The target was HsaB, the reductase subunit of a flavin-dependent monooxygenase: MTTVATDALPRDLALRRAFSVYPTGVVALAAHVDDRAVGMAVNSFTSISLEPALVAVSAARSSKTWPILRAVPELGMSVLAAHHEPLSRSLSSREGDRFGTHGWQRTDAGAVLIADAALWLTCRLHSTFDGGDHEIALFEIADITVFDDVEPLVFQQSRYRSIATAETS

The starting design was a 79-residue minibinder: MSERSRRVVEAFRELFENSDTIDDIDRDDARRIAAEGGISEEELDLLYGGHRDVALQSGDEDAAQEYFLEQLEYLLENR

Predicted starting complex, target first:
Amino acid sequence: MTTVATDALPRDLALRRAFSVYPTGVVALAAHVDDRAVGMAVNSFTSISLEPALVAVSAARSSKTWPILRAVPELGMSVLAAHHEPLSRSLSSREGDRFGTHGWQRTDAGAVLIADAALWLTCRLHSTFDGGDHEIALFEIADITVFDDVEPLVFQQSRYRSIATAETS
Amino acid sequence: MSERSRRVVEAFRELFENSDTIDDIDRDDARRIAAEGGISEEELDLLYGGHRDVALQSGDEDAAQEYFLEQLEYLLENR
């Protein structure tokens, strides 16, 4: 792996390179709005609090999808599996059906949850904060479903990765 | 803005217009165009990474592609 000299990079790209060292999962944010599923993938998800049960995500203020999702009564959050890499890529697509052939289900409240994910949360917006060129949003968890033995999708060095399992030789 | 730099940026813009996401672009085509502007393989990897980062922050392919083009232009102009 070869590094690029820092003084040759634009400031923003240098910051992204620096931040990318820290591994994250990938979470699909999704809801059913106006008779269609709407979603985007983020790598900004983190747990915040147990009481109340809170998680945070942040999204770029320039996003056209985030304003839709933040306004829903209940938002689905799915921790994506390693095999969801194609879905994560298509969740930014220009085309209207970002989900394609990937399975999902809708809750009564309109949350959309991705099939075969590692974790499902249904969430309600709690509060938002200024994050500069991003909005930071806290969500209170309404429902949780944990799926055992699902390898999570990882994002690190601005690449999709998976967790290796221990094996002999 | 040199004419070569403009051609490289426009060539990438054209590739993006014909794709739903950056992953639909033939990487050998991207590599060839980048090399015309003196963009190394490592720099191209960082540009692709920046695109992925923006896609995961905005959920908007157009924003991610424009970011890629802006950073590409910067690299070309600071050779």
């Amino acid at each position: 792996m070869t590094t690029v000299a820092t003084d040759a990079l634009p400031r923003d790209l240098a910051l992204r390179r620096a931040f990318s060292v820290y591994p994250t999962g990938v979470v699909a944010l999704a809801a059913h709005v106006d008779d269609r599923a709407v979603g985007m993938a983020v790598n900004s998800f983190t747990s915040i609090s147990l009481e109340p049960a809170l998680v945070a995500v942040s999204a770029a203020r320039s996003s056209k999808t985030w304003p839709i999702l933040r306004a829903v009564p209940e938002l689905g959050m799915s921790v994506l599996a390693a095999h969801h890499e194609p879905l994560s890529r298509s969740l930014s697509s220009r085309e209207g059906d970002r989900f394609g052939t990937h399975g999902w289900q809708r809750t009564d409240a309109g949350a959309v949850l991705i099939a075969d994910a590692a974790l499902w949360l249904t969430c309600r917006l709690h509060s938002t904060f200024d994050g500069g060129d991003h909005e930071i949003a806290l969500f209170e968890i309404a429902d949780i479903t944990v799926f055992d033995d699902v390898e999570p999708l990882v994002f690190q060095q601005s690449r999709y990765r998976s967790i290796a399992t221990a094996e002999t030789s | 803005m040199s004419e070569r730099s403009r051609r490289v940026v426009e060539a990438f813009r054209e590739l993006f217009e014909n794709s739903d996401t950056i992953d639909d672009i033939d990487r050998d085509d991207a590599r060839r165009i980048a090399a015309e502007g003196g963009i190394s393989e490592e720099e191209l990897d960082l540009l692709y990474g920046g695109h992925r980062d923006v896609a995961l922050q905005s959920g908007d392919e157009d924003a991610a592609q424009e970011y890629f083009l802006e950073q590409l232009e910067y690299l070309l102009e600071n050779r």

The site combined a largely nonpolar stretch near the target's N-terminus (Val4, Leu9, Pro10), a patch around Ala41, Val42, Asn43 and Phe155, and several arginines, including Arg16, Arg89 and Arg94. The binder met it with its third and fourth helices and nearby loops. Every structure and binding outcome here was computed, not measured. Each variant was compared with the template, the best design up to that point.

The first variant was p.Gln57Asp/p.Ser58Thr, at the end of helix 3. Gln57 had hydrogen-bonded to target Arg16 and the Ala60 backbone and rested against His134, while Ser58 had contacted target Ser63. Predicted affinity turned out higher, and this variant became the template. Asp57 kept the backbone bond, formed a salt bridge with Arg16 and hydrogen-bonded to His134, while binder Asp53 gave up its own bridge to Arg16. Thr58 behaved much like the serine. A carboxylate between arginine and histidine plausibly helped, although neither mutation was tested alone.

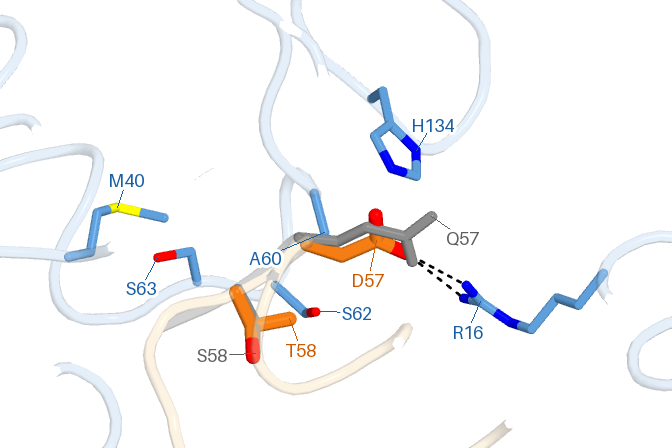
The p.Gln57Asp/p.Ser58Thr site, with old side chains in gray, new ones in orange and target residues, including Arg16, Ser63 and His134, in blue. These views use one predicted model apiece and draw its polar contacts as dashes; the discussion ignores those that don't recur across predictions.

In p.Thr21Ile/p.Glu61Ile, loop residue Thr21 had only grazed target Arg89 and Ser93, and Glu61 in helix 4 had shared a backbone hydrogen bond with target Ser92. With these mutations applied, modelled binding stayed flat, and the template was kept. Ile61 retained that bond and leaned on target Ser93 and Arg94, while Ile21 remained marginal. A bond between backbones probably made few demands on the side chain.

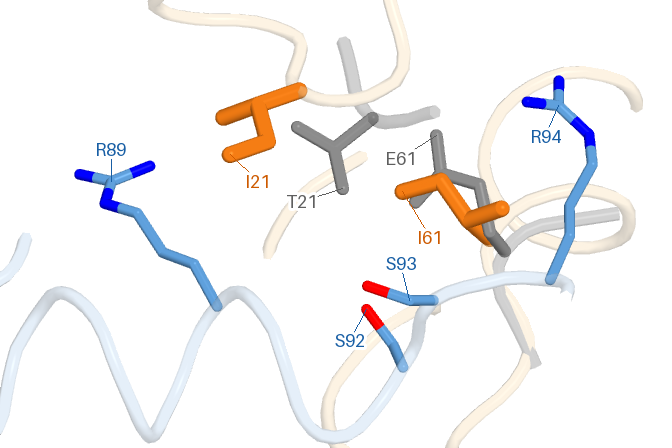
The p.Thr21Ile/p.Glu61Ile mutations beside target Arg89, Ser92, Ser93 and Arg94.

The variant p.Glu61Ile/p.Tyr67Phe paired the same isoleucine with a change at Tyr67 in helix 4, which had lain against target Asp12 and Arg16 and hydrogen-bonded to Arg16 and the Leu13 backbone. The pair had no appreciable effect on predicted binding and was not retained. Phe67 lost those hydrogen bonds but packed against all three residues, suggesting that the ring mattered more than its hydroxyl.

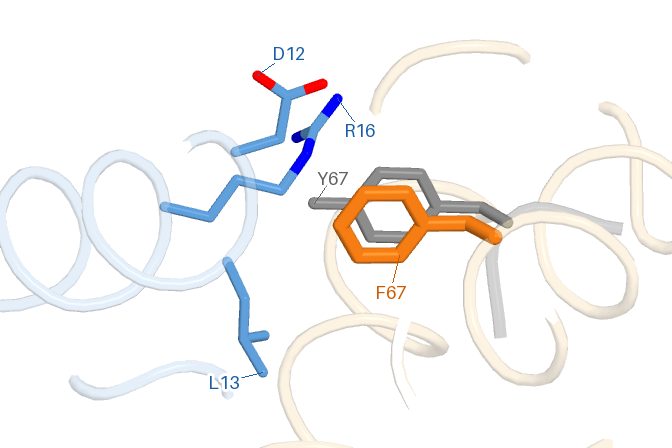
The p.Tyr67Phe mutation with target Asp12, Leu13 and Arg16.

Next came p.Leu46Tyr/p.Asp60Tyr. Leu46 in helix 3 had nestled against target Val4, Leu9 and Arg17, whereas loop residue Asp60 had scarcely reached target Lys64 and Ser92. Computed affinity turned out far lower. Tyr46 traded Val4 for target Ala5 and Leu13 and hydrogen-bonded to Arg17, and Tyr60 lay against Lys64. Binder Glu42 lost its bonds to the backbone of target Thr3 and Val4, so the larger ring at 46 may have displaced the target's N-terminal segment.

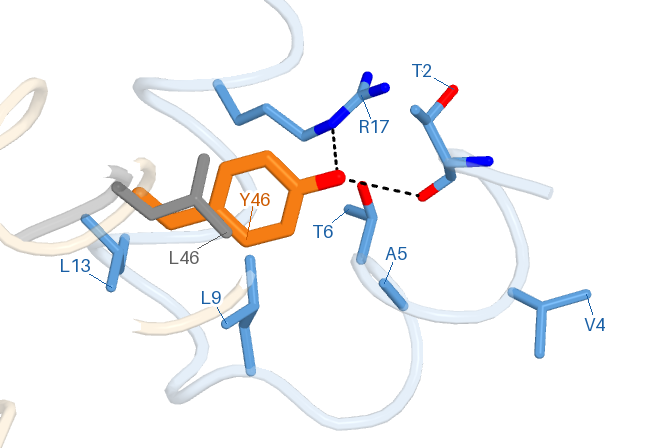
The p.Leu46Tyr mutation among target Val4, Ala5, Leu9, Leu13 and Arg17.

The variant p.Thr58Ile/p.Glu61Asp/p.Tyr67Glu altered the residues touching target Ser63, Ser92 and the helix bearing Asp12 and Arg16, respectively. When it was modelled, binding went down sharply. The binder could not be placed reliably, so no new contacts could be read. Replacing an aromatic ring with an acid near target Asp12 was one possible cause.

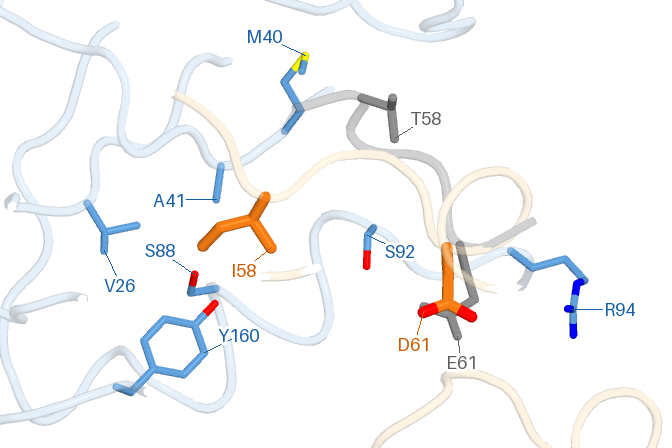
The p.Thr58Ile/p.Glu61Asp mutations laid onto the template's pose, with target Met40, Ala41, Ser92 and Arg94.

In p.Thr21Ile/p.Tyr67Phe/p.Tyr74Trp, the earlier mutations near target Arg89 and Arg16 joined one at Tyr74 in helix 4, which had covered target Leu9 and Pro10. The combination improved predicted binding and became the template. Ile21 now packed against Arg89, Phe67 sat on target Asp12, Leu13 and Arg16, and Trp74 extended its reach to target Ala8. Broader nonpolar contact was a likely reason, though no single mutation could be credited.

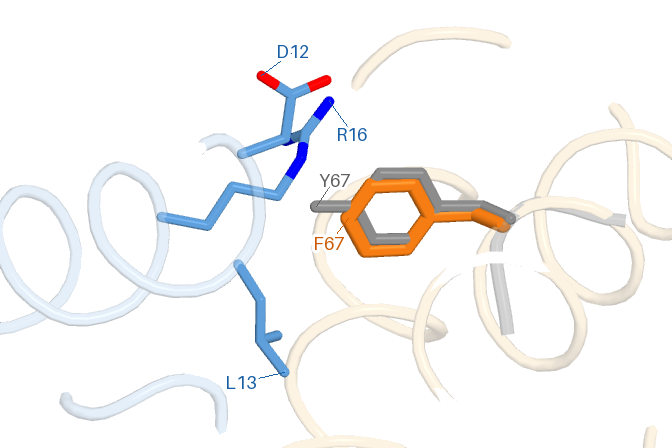
The p.Tyr67Phe position facing target Asp12, Leu13 and Arg16.

The following variant was p.Glu42Leu/p.Val54Leu/p.Gln71Ile. In helix 3, Glu42 had touched target Thr3 and Val4, bonding to the latter's backbone, and Val54 had touched target Arg16. Gln71 in helix 4 had met target Pro10 and Leu13. Predicted affinity came out lower. Both leucines kept the packing, but Leu42 could not supply the hydrogen bond, and Ile71 and binder Leu75 lost Pro10. The hold on the target's N-terminal stretch had apparently loosened.

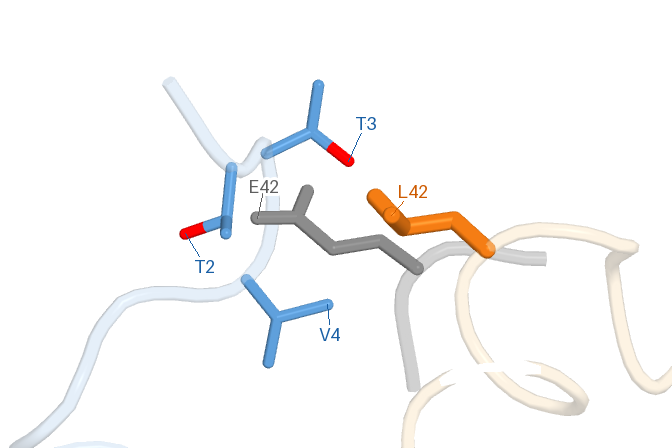
The p.Glu42Leu mutation alongside target Thr2, Thr3 and Val4.

With p.Glu42Gln/p.Phe67Ile, the glutamate beside target Thr3 and Val4 changed again, along with the ring on target Asp12, Leu13 and Arg16. Once both were applied, computed binding went down. Gln42 kept only its packing against Val4, and Ile67 made no lasting target contact. The shorter, branched isoleucine probably could not span the gap that a ring had filled.

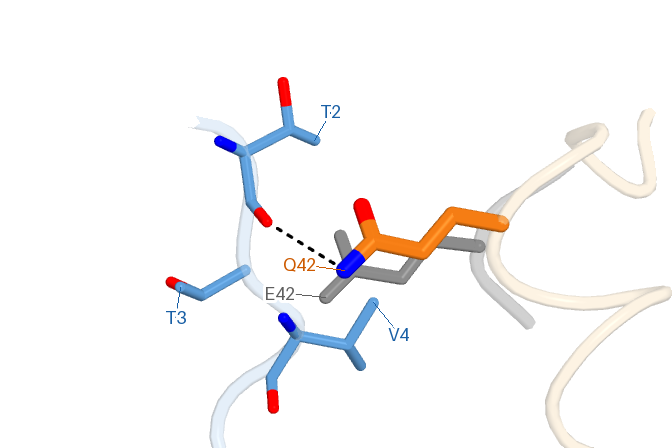
The p.Glu42Gln mutation near target Thr2, Thr3 and Val4.

The variant p.Val54Ala/p.Glu61Ile replaced the valine against target Arg16 and the glutamate whose backbone bonded to target Ser92. It left predicted binding essentially as it was and was set aside. Ala54 hardly reached Arg16, while Ile61 kept the backbone bond and touched target Arg94. Neither original side chain seemed essential.

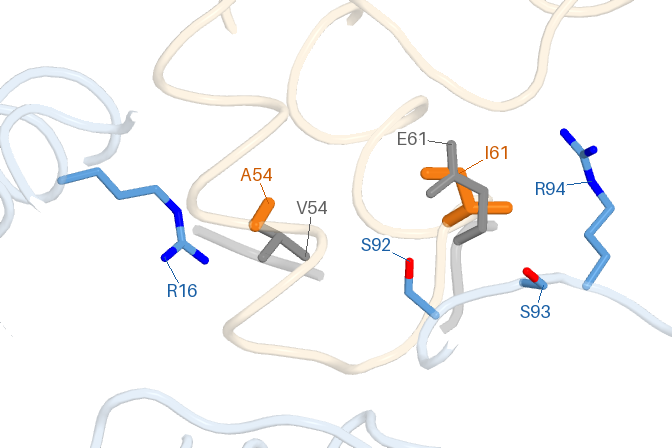
The p.Val54Ala/p.Glu61Ile mutations with target Arg16, Ser92, Ser93 and Arg94.

In p.Asp23Glu/p.Ile25Val/p.Gln65Ser, loop residue Asp23 had formed a salt bridge with target Arg89, Ile25 had lacked a stable target partner, and Gln65 in helix 4 had hydrogen-bonded to target Arg94. Modelled affinity turned out about the same, so the template stood. Glu23 preserved the bridge, Ser65 preserved the hydrogen bond and Val25 stayed off the interface, which probably explained the tie.

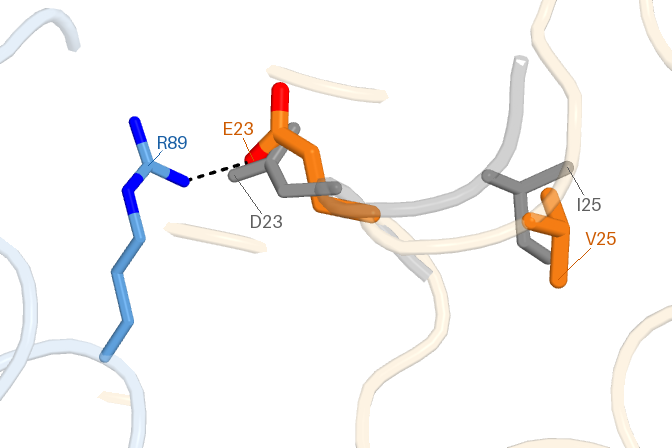
The p.Asp23Glu/p.Ile25Val mutations with target Arg89.

Then came p.Gly59Tyr/p.Asp62Trp/p.Phe67Ile. Gly59, between helices 3 and 4, had bonded through its backbone to target Arg98, Asp62 had formed a salt bridge with target Arg94, and Phe67 had covered target Asp12, Leu13 and Arg16. With these mutations, predicted binding fell steeply. Tyr59 met target Met40 instead, Trp62 touched Arg94 without the charge pairing, and Ile67 again lost contact. Binder Asp57 also lost its backbone bond to target Ala60, suggesting that replacing the flexible glycine had disturbed the turn.

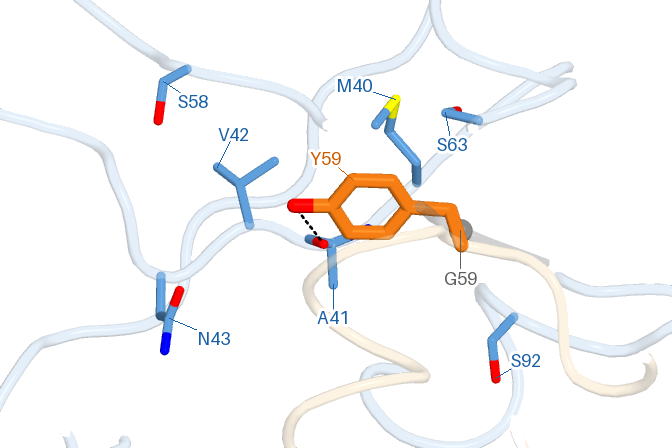
The p.Gly59Tyr mutation among target Met40, Ala41, Ser63 and Ser92.

The variant p.Asp45Glu/p.Val54Ala lengthened a helix 3 acid that had paired with target Arg159 and shortened the valine on target Arg16. It had no clear effect on computed binding and was not carried forward. Glu45 lost the salt bridge and Ala54 only brushed Arg16, so that bridge probably contributed little.

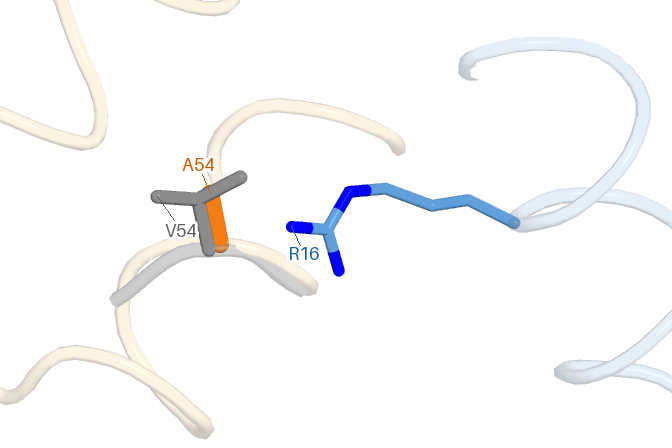
The p.Val54Ala mutation beside target Arg16.

In p.Val54Ala/p.Trp74Tyr, the same trimming near target Arg16 accompanied reversal of the tryptophan that had spanned target Ala8, Leu9 and Pro10. Predicted affinity proved roughly unchanged, and the template stayed. Ala54 again had little contact, and Tyr74 touched only Pro10. The tryptophan's wider footprint therefore seemed dispensable in this setting.

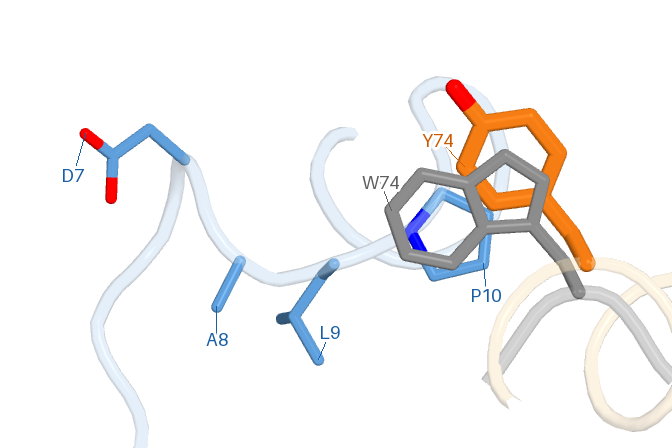
The p.Trp74Tyr mutation with target Asp7, Ala8, Leu9 and Pro10.

The variant p.Val54Ala/p.Gln65Ser shortened both the valine against target Arg16 and the glutamine bonded to target Arg94. When the two were combined, modelled binding went up, making this the template. Ala54 barely reached Arg16 and Ser65 had no persistent target contact, but binder Glu17 and Asp20 gained hydrogen bonds to Arg94. The smaller serine may have let that part of the binder settle closer. However, each mutation had appeared in neutral variants, and the contacts did not fully explain why this pairing differed.

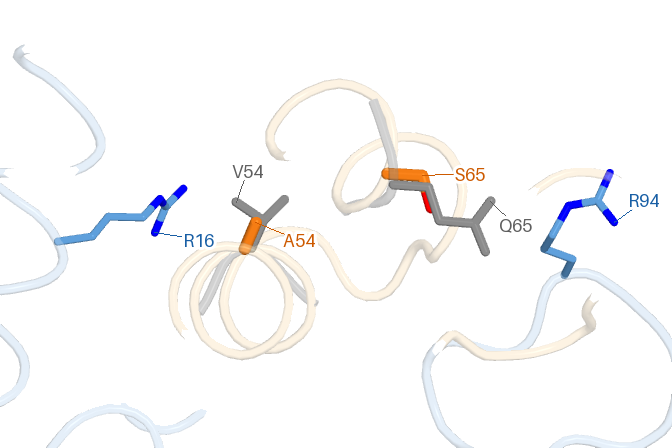
The p.Val54Ala/p.Gln65Ser mutations with target Arg16 and Arg94.

In p.Asp20Phe/p.Ala54Glu/p.Thr58Tyr, loop residue Asp20 had bonded to the backbone of target Arg94 and Glu95, Ala54 had skimmed target Arg16, and the Thr58 backbone had bonded to target Ser63. Computed affinity turned out much lower. Glu54 gained a salt bridge with Arg16 and Tyr58 reached target Ala60, but Phe20 lacked the aspartate's side-chain hydrogen bonds, and binder Asp60 lost target Lys64. Losing those bonds and crowding the turn may have outweighed the new bridge.

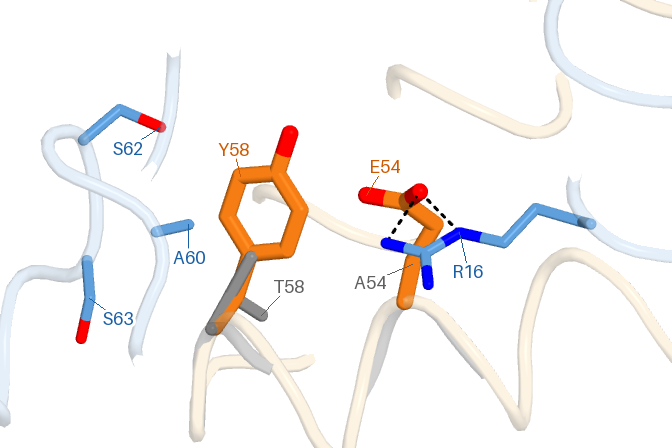
The p.Ala54Glu/p.Thr58Tyr mutations near target Arg16, Ala60, Ser62 and Ser63.

The variant p.Asp23Lys/p.Ala55Asp reversed the charge paired with target Arg89 and put an acid in helix 3, where Ala55 had lightly touched target Ala41 and Ser92. It greatly weakened predicted binding. The binder shifted on the target, Lys23 contacted Ser92 instead of Arg89, and Asp55 found no firm partner. Repulsion from Arg89 and an unsatisfied charge at the interface were both plausible causes.

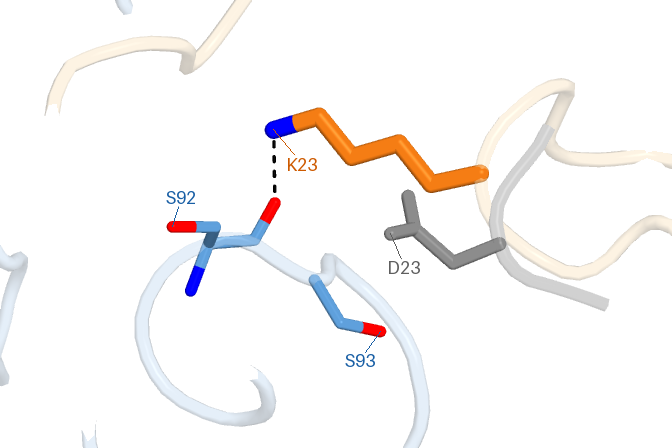
The p.Asp23Lys mutation near target Ser92 and Ser93, with the template laid onto the new pose.

The best design carried p.Thr21Ile/p.Val54Ala/p.Gln57Asp/p.Ser58Thr/p.Gln65Ser/p.Tyr67Phe/p.Tyr74Trp. Its interface was modelled with confidence, and it was predicted to bind far better than the starting design.

Its sequence was: MSERSRRVVEAFRELFENSDIIDDIDRDDARRIAAEGGISEEELDLLYGGHRDAALDTGDEDAASEFFLEQLEWLLENR

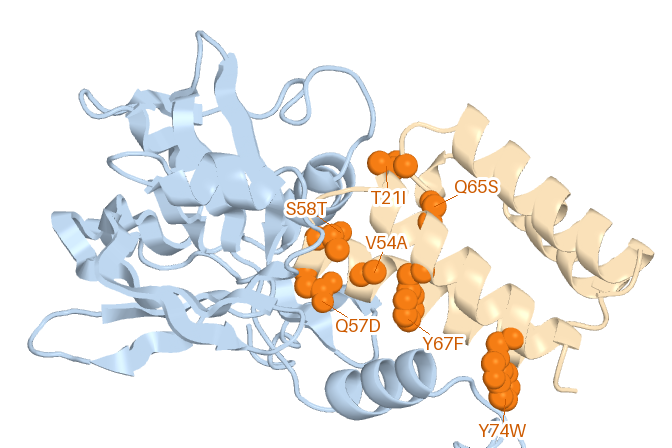
The whole final complex, with the target in pale blue, the binder in pale orange and mutated side chains as orange spheres.

Overall, the predictions favored a binder that met the target's arginines with acids: Asp57 at target Arg16 and His134, Asp or Glu at position 23 for target Arg89, and Asp62 and Asp60 for target Arg94 and Arg98. They also favored an aromatic ring at 67 against the target's Asp12 to Arg16 helix, another at 74 over target Pro10, and leucine at 46. Binder Leu56 occupied the patch around target Val42 and Phe155 but was never varied. Small residues at 54 and 65 were preferred together, with binder Asp20 bonding to the backbone of the target's Arg94 loop, while position 61 tolerated isoleucine.

Because mutations came in groups, the warnings were inferences. The predictions disfavored variants that put bulky residues in the binder's turn at 58 to 60, lost the ring at 67, replaced Glu42, placed rings at 20 or 46, or combined a positive charge at 23 with an acid at 55.